# An antibody Fv against bacterial TsaE

## The starting design and how it sits

The target is TsaE, the tRNA threonylcarbamoyladenosine biosynthesis protein from bacteria, an ATPase that helps make a conserved tRNA modification. The chain shown may be only one domain of it.

Target sequence: MIAECSSKEETQILAGKLAQKIPVGSVVALIGNLGTGKTTFTQGFAKGLGITDTVGSPTFKLISEYDGDPLNLYHIDCYRLKNEIDFLNIGGEALLTQDDGITLIEWADIINKILPSNVITIKFSILDGNPNSRQIEIIGILDED

The binder is an antibody Fv, a heavy and a light variable domain. Residues are numbered sequentially along each chain as shown.

Starting design: VH: QVQLQESGAEVMKPGASVKISCKATGYTFDFPIQEWVKQRPGHGLEWIGEIALEDGFAYYNEKFKGKATFTADTSSNTAYMQLSSLTSEDSAVYYCARLIHLDNYWGQGTTLTVSS VL: DIELTQSPATLSVTPGDSVSLSCRASQSVSNYLHWYQQKSHESPRLLIKYADKLQSGIPSRFSGSGSGTDFTLSINSVETEDFGMYFCQQITLNSTTFGGGTKLEIK

This is the structural model for those sequences.
Amino acid sequence: MIAECSSKEETQILAGKLAQKIPVGSVVALIGNLGTGKTTFTQGFAKGLGITDTVGSPTFKLISEYDGDPLNLYHIDCYRLKNEIDFLNIGGEALLTQDDGITLIEWADIINKILPSNVITIKFSILDGNPNSRQIEIIGILDED
Amino acid sequence: QVQLQESGAEVMKPGASVKISCKATGYTFDFPIQEWVKQRPGHGLEWIGEIALEDGFAYYNEKFKGKATFTADTSSNTAYMQLSSLTSEDSAVYYCARLIHLDNYWGQGTTLTVSS
Amino acid sequence: DIELTQSPATLSVTPGDSVSLSCRASQSVSNYLHWYQQKSHESPRLLIKYADKLQSGIPSRFSGSGSGTDFTLSINSVETEDFGMYFCQQITLNSTTFGGGTKLEIK
């Protein structure tokens, strides 16, 4: 599925809807360059899980955990990792198999070899001529068409 | 605990319009998705569509485009479905529901009778 | 459009029997399939989500299985309270479809 979002609000609504329709234990891979809407998407996704905390980029912290009711959100930014080995060395394997929440991974292409086969992939790009517009491709969830 | 309360039963004439309400209590409206479902005897359950209540963005089953219109009032946590140009085929029980996420909740149903 | 075909249309059983209800999708829906019970004059009640996840508060005699196109709801040792209609539902990001239902009735 490919969507064009012309605002931050549209991106957040799409993300929140996805959060409400995927099962517990899902892993969502966010792929795209800086400034393409990954943090905006994550904020909407967290709202869709009922998380009221301020959600930001975890680049410094690597891993952020947010308590939802009833689901937790595990947010990981792989930007500073070299490969899958770095991710495993920080204990990241446990986050791929959580049973009490959903895991979002920014820059997930860095760890592509260890992503689960049922990963949901979100690819972000900026549309030419409109800096507020995003093309968002969603792979790994059924779209009825 | 989420509860969905629908408006009461309606008896309408062919050609009229009706608006069914669905008031939610017990959850936040940060990106709530409200579903609408039709049930006629012998026809099972038919999904009409869904609305994201925060911005009013709606998706309709193709069979109900032009028949059903969704709106919302976020200040009262209430969603609405308007059915237009009523015919006897519109006589049914109409449910509002939240069908996906960890909890699944249904309104009590609104019976619509269209008779001349 | 995705079609869901439920079989049989009616299943007559005695309390204590074990039964299986079938739902077949016209194309693969992965595990995005839910099962509902509806008793006369009541709203539908969710039993199983994502093919095999028992909903909280549902008795363990209910179970779901399947993936792709073929799905089964099983009831081990039917109780008198279990008689009614059973529906499968598939979901996509932007839509959903219900099956035509199976009536479980007392023999």
């Amino acid at each position: 599925m490919i969507a064009e979002c012309s605002s931050k609000e549209e991106t957040q609504i799409l993300a929140g809807k996805l959060a409400q329709k995927i099962p517990v234990g899902s892993v969502v891979a966010l792929i795209g360059n800086l400034g393409t809407g990954k943090t905006t998407f994550t904020q909407g996704f967290a709202k869709g899980l009922g998380i009221t905390d301020t959600v930001g980029s975890p680049t410094f912290k690597l891993i952020s955990e947010y308590d939802g009711d009833p689901l937790n959100l595990y947010h990981i930014d792989c930007y500073r990792l070299k490969n899958e080995i770095d991710f495993l060395n920080i204990g990241g394997e446990a986050l791929l198999t959580q049973d009490d929440g959903i895991t979002l991974i920014e820059w997930a292409d860095i760890i592509n070899k260890i992503l689960p086969s049922n990963v949901i992939t979100i690819k972000f790009s900026i549309l030419d001529g409109n800096p507020n517009s995003r093309q968002i491709e969603i792979i790994g969830i059924l779209d009825e068409d | 605990q989420v509860q969905l309360q629908e408006s009461g039963a309606e008896v309408m004439k062919p050609g009229a319009s009706v608006k069914i309400s669905c008031k939610a209590t017990g959850y936040t409206f940060d990106f709530p998705i409200q579903e609408w479902v039709k049930q006629r005897p012998g026809h099972g359950l038919e999904w009409i569509g869904e609305i994201a209540l925060e911005d009013g963005f709606a998706y309709y089953n193709e069979k109900f485009k032009g028949k059903a219109t969704f709106t919302a009032d976020t200040s009262s946590n209430t969603a609405y479905m308007q059915l237009s140009s009523l015919t006897s085929e519109d006589s049914a029980v109409y449910y509002c529901a939240r069908l996906i996420h960890l909890d699944n909740y249904w309104g009590q149903g609104t019976t619509l009778t269209v008779s001349s | 459009d995705i079609e869901l075909t439920q079989s049989p249309a009616t299943l007559s059983v005695t309390p204590g029997d074990s039964v299986s209800l079938s739902c077949r999708a016209s194309q693969s829906v992965s595990n995005y399939l839910h099962w509902y019970q509806q008793k006369s004059h009541e709203s539908p009640r969710l039993l199983i989500k994502y093919a095999d996840k028992l909903q909280s508060g549902i008795p363990s005699r209910f179970s779901g299985s399947g993936s792709g196109t073929d799905f089964t709801l099983s009831i081990n040792s039917v109780e008198t309270e279990d008689f009614g209609m059973y529906f499968c539902q598939q979901i996509t990001l932007n839509s959903t479809t219900f099956g035509g239902g199976t009536k479980l009735e007392i023999k």

Every structure and binding effect on this page is computed; none of it is a laboratory measurement.

The Fv sits over a target helix and the loop that follows it. The helix brings I13, K17, Q20 and K21; the loop brings I22 and P23. On the heavy chain, F31 packs against target I13 and G48, E50 forms salt bridges with K17 and K21, and H101 pairs backbone to backbone with Q20. L102 lies on P70 and L71. On the light chain, Y32 and Y50 cover the greasy I22 and P23, while L93 pairs with the backbone of L142 near the target's C-terminal end. That end is acidic, with D143, E144 and D145 in a row.

## Light Y50P

Light Y50 packs on target I22 and P23, and its side chain hydrogen-bonds to the backbone of K21. The swap puts a proline there.

Y50P in the binder is expected to lower affinity for the target by a wide margin, so the baseline is unchanged. The model finds no placement it trusts for this design, so there are no new contacts to read. A likely reason is that proline has neither the aromatic ring nor the hydroxyl that tyrosine uses here.

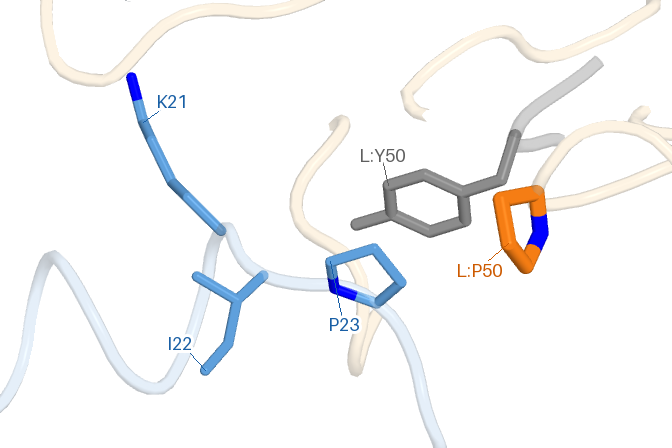
Light Y50P with target residues K21, I22 and P23; the old side chain is gray, the new one orange and the target's residues blue. Each close-up shows one of several predicted models, with close polar atoms joined by dashes; the text goes by what most predictions agree on, which may be fewer bonds.

## Light Y32R

Light Y32 packs on target I22, P23 and I141, a nonpolar patch built from two loops. The swap replaces the ring with a long, positively charged side chain.

Flag on Y32R: possible affinity loss, and a large one by prediction. The baseline stays. Again the binder has no dependable modelled position. Arginine's charge probably sits poorly against such a greasy surface.

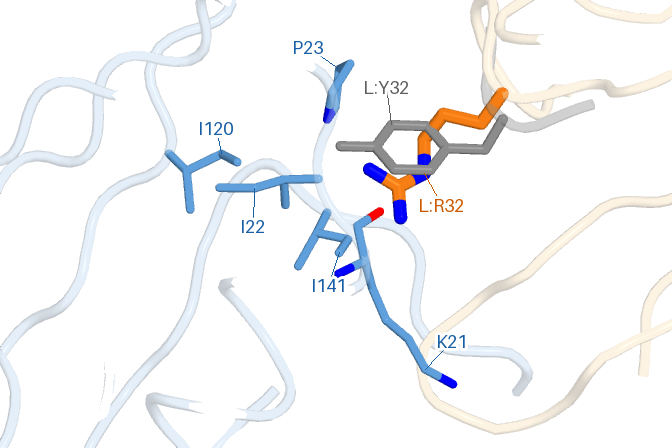
Light Y32R laid onto the earlier design's pose, with target residues K21, I22, P23, I120 and I141.

## Heavy F31D with light Y32M

Two swaps come together. Heavy F31 packs on target I13 and G48, and its backbone hydrogen-bonds to Q20; it becomes aspartate. Light Y32, on I22, P23 and I141, becomes methionine.

The pair, when placed in the baseline, is predicted to shift binding to the target very unfavorably, and neither swap is kept. The modelled complex is too uncertain to show what either new residue does. One plausible factor is that aspartate gives up phenylalanine's greasy contact with I13, but the design cannot say how much of the loss belongs to methionine.

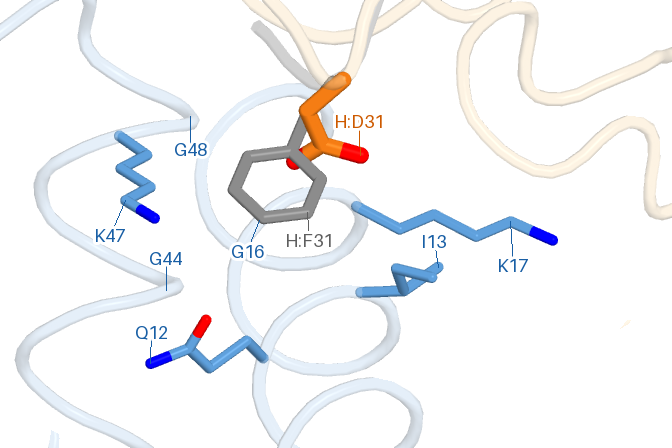
Heavy F31D laid onto the earlier design's pose, with target residues Q12, I13, G16, K17, G44, K47 and G48.

## Light Y32H

Light Y32 is still the baseline residue, against target I22, P23 and I141. Histidine keeps an aromatic ring, but a smaller and more polar one.

Y32H in the binder is expected to lower affinity for the target strongly, and the baseline holds. No reliable pose emerges here either. If the model is right, a ring alone is not enough, perhaps because histidine is too small and polar for this patch.

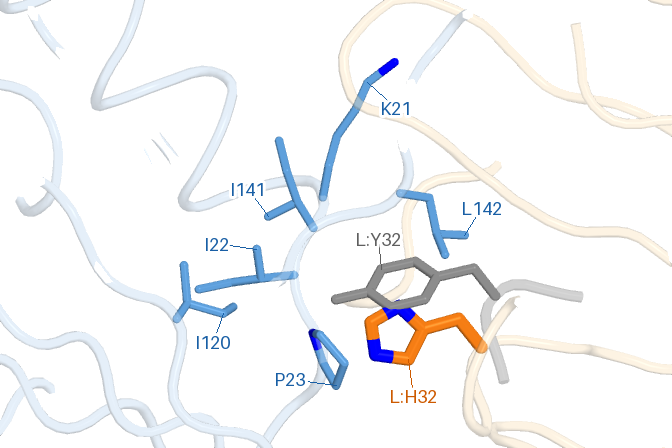
Light Y32H with target residues K21, I22, P23, I120, I141 and L142.

## Heavy I100R

Heavy I100 packs on target Q20, with the lysine K21 next door. The swap brings in a positive charge.

Flag on I100R: possible no-op for affinity. The design is predicted to rank about level with the baseline, which stays as it was. R100 still packs on Q20 and now reaches K21, where like charges sit close. Elsewhere, heavy D55 gains a salt bridge with K17 while heavy E50 loses its own, and light Y50 loses its hydrogen bond to K21 and its packing on I22. Gains and losses may simply offset each other.

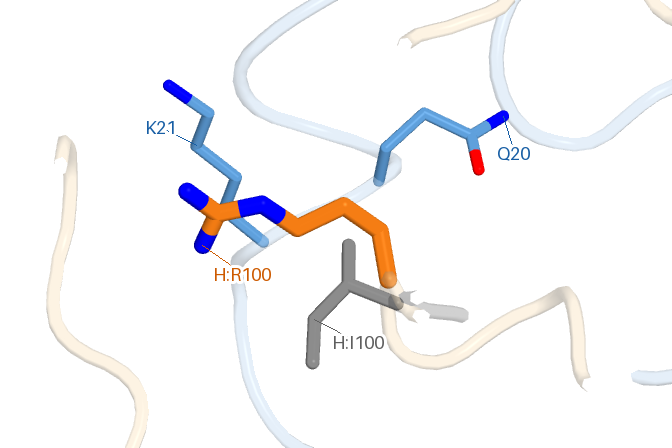
Heavy I100R with target residues Q20 and K21.

## Heavy F31E

Heavy F31 is back under test, this time alone. It packs on target I13 and G48, with a backbone hydrogen bond to Q20. Glutamate is longer than aspartate and might reach a nearby lysine.

F31E, when placed in the baseline, is predicted to shift binding to the target unfavorably and by a lot. The swap is dropped. The model gives no trustworthy pose, so no compensating salt bridge can be claimed. The likely cost is a charged group where a nonpolar ring had covered I13.

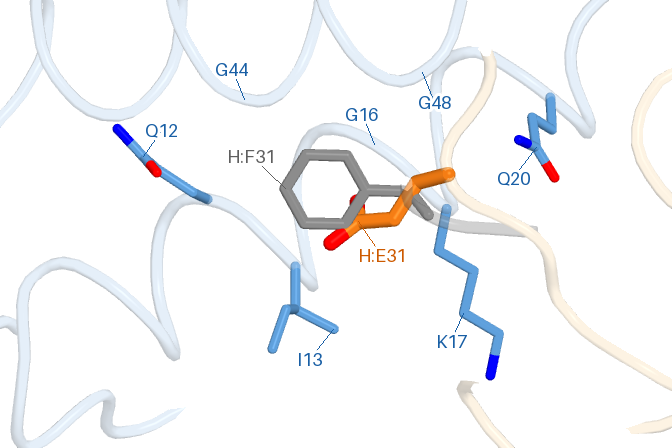
Heavy F31E laid onto the earlier design's pose, with target residues Q12, I13, G16, K17, Q20, G44 and G48.

## Heavy D30G with heavy L102I

Heavy D30 only grazes target K47. Heavy L102 packs on P70 and L71. The swaps remove the side chain at 30 and exchange one greasy residue for another at 102.

D30G and L102I together in the binder are expected to raise affinity for the target. Both are carried forward as the new baseline. G30 makes a backbone hydrogen bond to Q20, I102 keeps the contacts with P70 and L71, and heavy E54 picks up a salt bridge with K47. These added polar contacts may account for the gain, though the design cannot divide it between the two swaps.

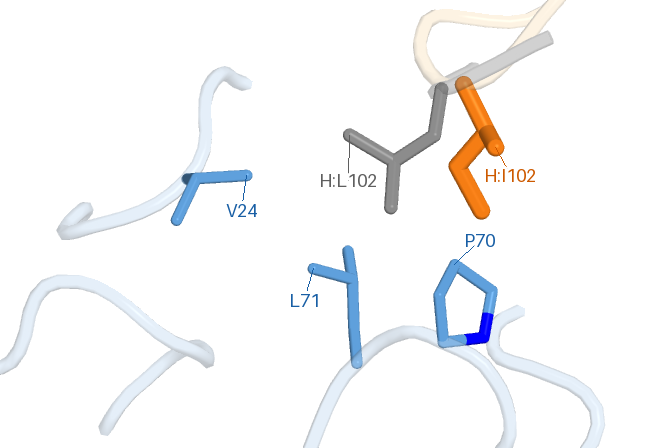
Heavy L102I with target residues V24, P70 and L71.

## Heavy E35P with light T92D

Heavy E35 comes only lightly near target K21. Light T92 packs on L142, close to the acidic D143 and E144. The first swap removes an acid; the second adds one.

Flag on E35P with T92D: possible affinity loss, predicted to be large. The baseline stays. P35 has no steady contact with the target. D92 still packs on L142 and gains a backbone hydrogen bond to K21, and several other residues gain packing. Those gains do not explain the result. Charge might: an acid leaves the neighborhood of a lysine, and another arrives beside target acids. Which swap matters more is unknown.

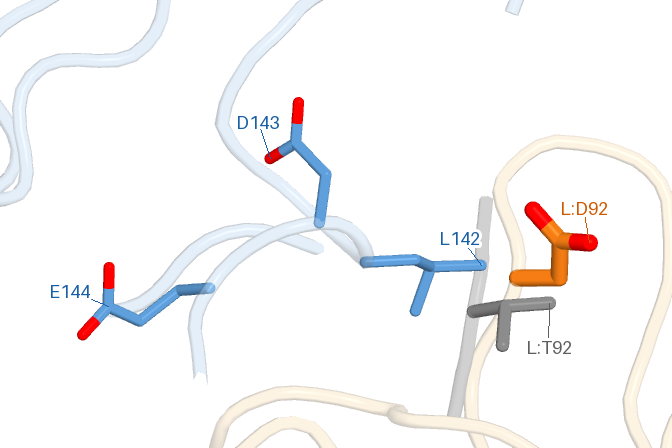
Light T92D with target residues L142, D143 and E144.

## Heavy H101Y with light Y50E

The side chain of heavy H101 hydrogen-bonds to the backbone of target A19 and Q20, its own backbone pairs with Q20, and it packs on Q20 and L71. Light Y50 hydrogen-bonds to the backbone of K21 and I22 and packs on I22 and P23. They become tyrosine and glutamate.

The pair, when placed in the baseline, is predicted to shift binding to the target sharply in the unfavorable direction, so neither is adopted. Y101 keeps the backbone pairing and packs on K21, I22 and P23, but its side chain makes no hydrogen bond. E50 keeps only P23, and light Y32 loses I22 and I141. Lost polar and greasy contacts probably both contribute, in unknown shares.

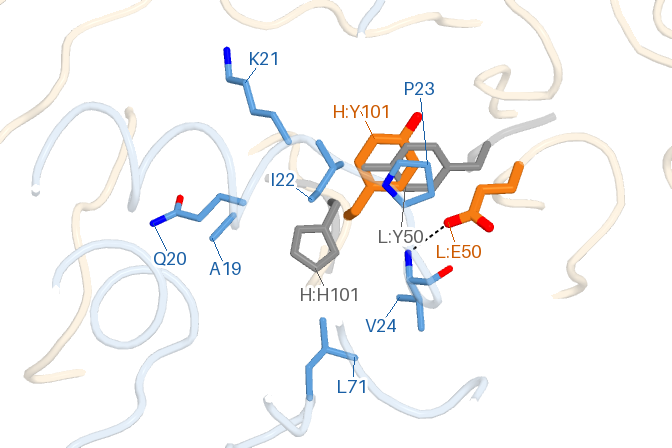
Heavy H101Y and light Y50E with target residues A19, Q20, K21, I22, P23, V24 and L71.

## Light Y32V

Light Y32 packs on target I22, P23 and I141. Valine is nonpolar like the patch, but much smaller than tyrosine.

Y32V in the binder is expected to lower affinity for the target, and the baseline is kept. V32 reaches only P23. Light Y50 trades its hydrogen bond to K21 for one to the backbone of V24 and loses I22, while light L93 loses its backbone hydrogen bond to K21. Valine is probably too small to cover the patch, even with the right polarity.

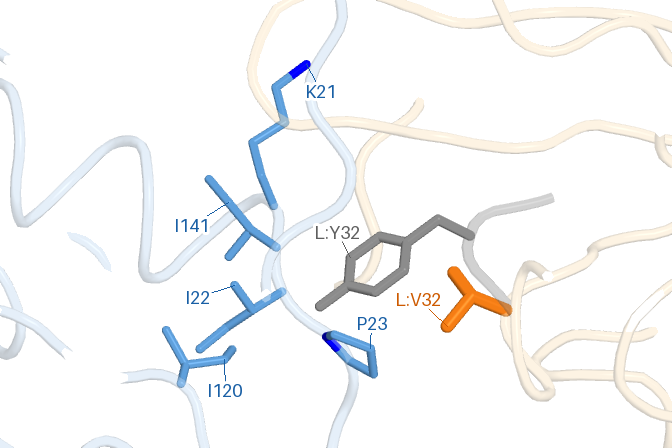
Light Y32V with target residues K21, I22, P23, I120 and I141.

## Heavy H101N

Heavy H101 hydrogen-bonds through its side chain to the backbone of target A19 and Q20, pairs with Q20 through its backbone, and packs on Q20 and L71. Asparagine is smaller, polar and uncharged.

Flag on H101N: possible affinity gain. The design is predicted to rank better, and N101 joins the baseline. Its side chain hydrogen-bonds to the backbone of A19 and I22, and the pairing with Q20 remains. L71 is lost from its contacts. Heavy G30 now pairs with the backbone of K47, though light L93 loses its backbone hydrogen bond to K21. A compact amide seems well suited to this stretch of polar backbone.

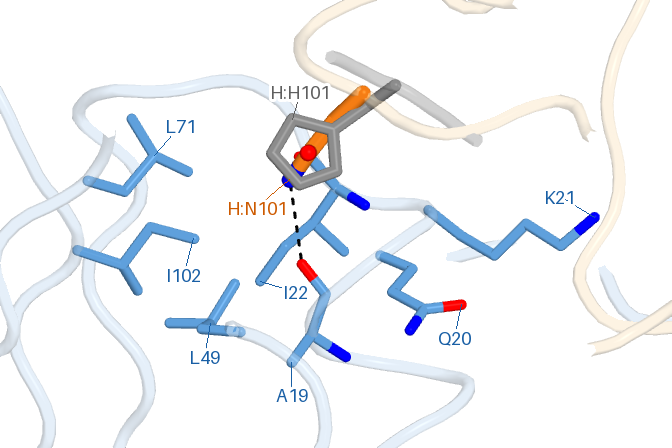
Heavy H101N with target residues A19, Q20, K21, I22, L49, L71 and I102.

## Heavy D55Y with light S30R

Heavy D55 packs on target I13. Light S30 has no steady contact with the target. They become tyrosine and arginine.

The pair, when placed in the baseline, is predicted to shift binding to the target unfavorably, and neither swap is retained. Y55 packs on E9 and I13, R30 packs on G140, and heavy A52 and F57 also gain contacts. Against that, light L93 loses its backbone pairing with L142. That loss may matter, but the contacts do not fully explain the result.

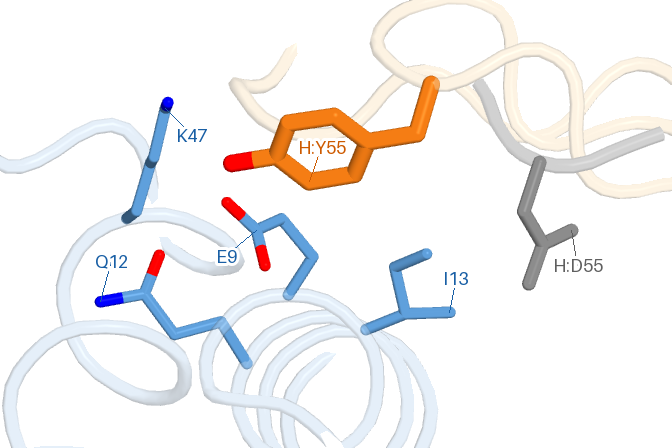
Heavy D55Y with target residues E9, Q12, I13 and K47.

## Light Y50G

Light Y50 hydrogen-bonds to the backbone of target K21 and packs on I22 and P23. Glycine removes the whole side chain.

Y50G in the binder is expected to lower affinity for the target by a large amount, leaving the baseline in place. G50 makes no steady contact. Heavy I102 gains L49 and light N31 gains P23, but heavy G30 loses its pairing with K47 and light T92 loses E144. The simplest reading is that nothing replaces tyrosine's ring and hydroxyl.

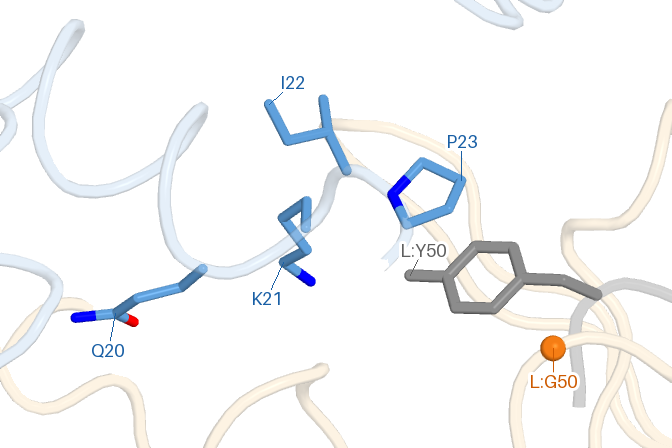
Light Y50G with target residues Q20, K21, I22 and P23.

## Heavy F31H with light S30R

Heavy F31 in the baseline packs on target Q12, I13, G44 and K47. Light S30 remains free of the target. They become histidine and arginine.

Flag on F31H with S30R: possible affinity loss, by prediction a clear one. The baseline is unchanged. H31 packs on I13, G16 and K47, and R30 again packs on G140, but heavy G30 loses its backbone hydrogen bond to Q20. Histidine's greater polarity may suit this site less well than phenylalanine, though the arginine's share is unresolved.

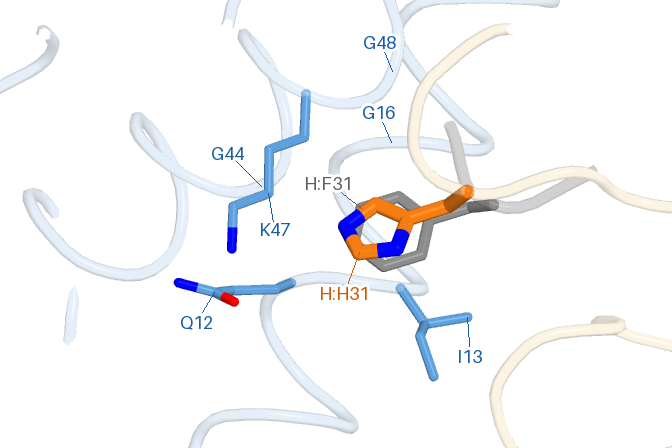
Heavy F31H with target residues Q12, I13, G16, G44, K47 and G48.

## The best design

The best design overall is the H101N baseline, which carries heavy D30G, L102I and H101N. It is predicted to rank far better than the start, with a confidently modelled interface.

Final design: VH: QVQLQESGAEVMKPGASVKISCKATGYTFGFPIQEWVKQRPGHGLEWIGEIALEDGFAYYNEKFKGKATFTADTSSNTAYMQLSSLTSEDSAVYYCARLINIDNYWGQGTTLTVSS VL: DIELTQSPATLSVTPGDSVSLSCRASQSVSNYLHWYQQKSHESPRLLIKYADKLQSGIPSRFSGSGSGTDFTLSINSVETEDFGMYFCQQITLNSTTFGGGTKLEIK

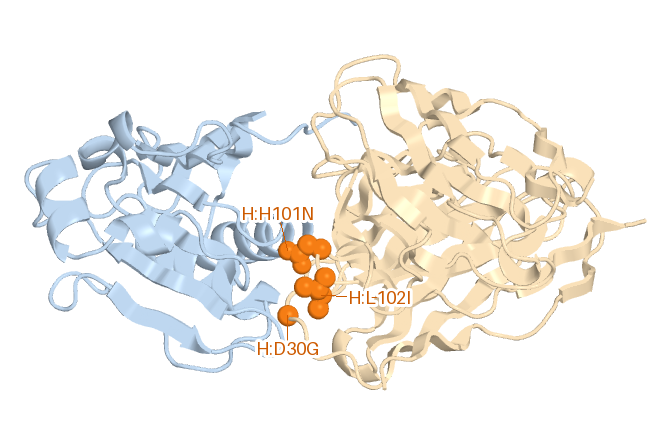
The whole final complex, with the target pale blue, the binder pale orange and the side chains that differ from the start as orange spheres.

## What this target wants from a binder

The predictions favor a large aromatic side chain over target I22 and P23. Light Y50 should stay tyrosine: proline and glycine each cost a lot alone, and glutamate fails in a pair. Light Y32 should also stay, since arginine, histidine and valine are all predicted to be worse; methionine was tried only alongside another swap.

Heavy F31 covers I13 best as a nonpolar aromatic. Glutamate alone does badly there, while aspartate and histidine lose in pairs. Heavy 101 favors a small polar residue that can bond to the target's backbone, with asparagine ahead of histidine. Heavy 102 should stay greasy against P70 and L71, and glycine at heavy 30 is compatible with close backbone contact, though their separate effects are unknown. Heavy 100 looks tolerant.

The target's lysines K17, K21 and K47 suit the acids at heavy 50, 35 and 54. New acids near D143 and E144 are best avoided, a cautious inference because T92D came with E35P. Light S30R appears only in losing pairs, so its own effect remains open.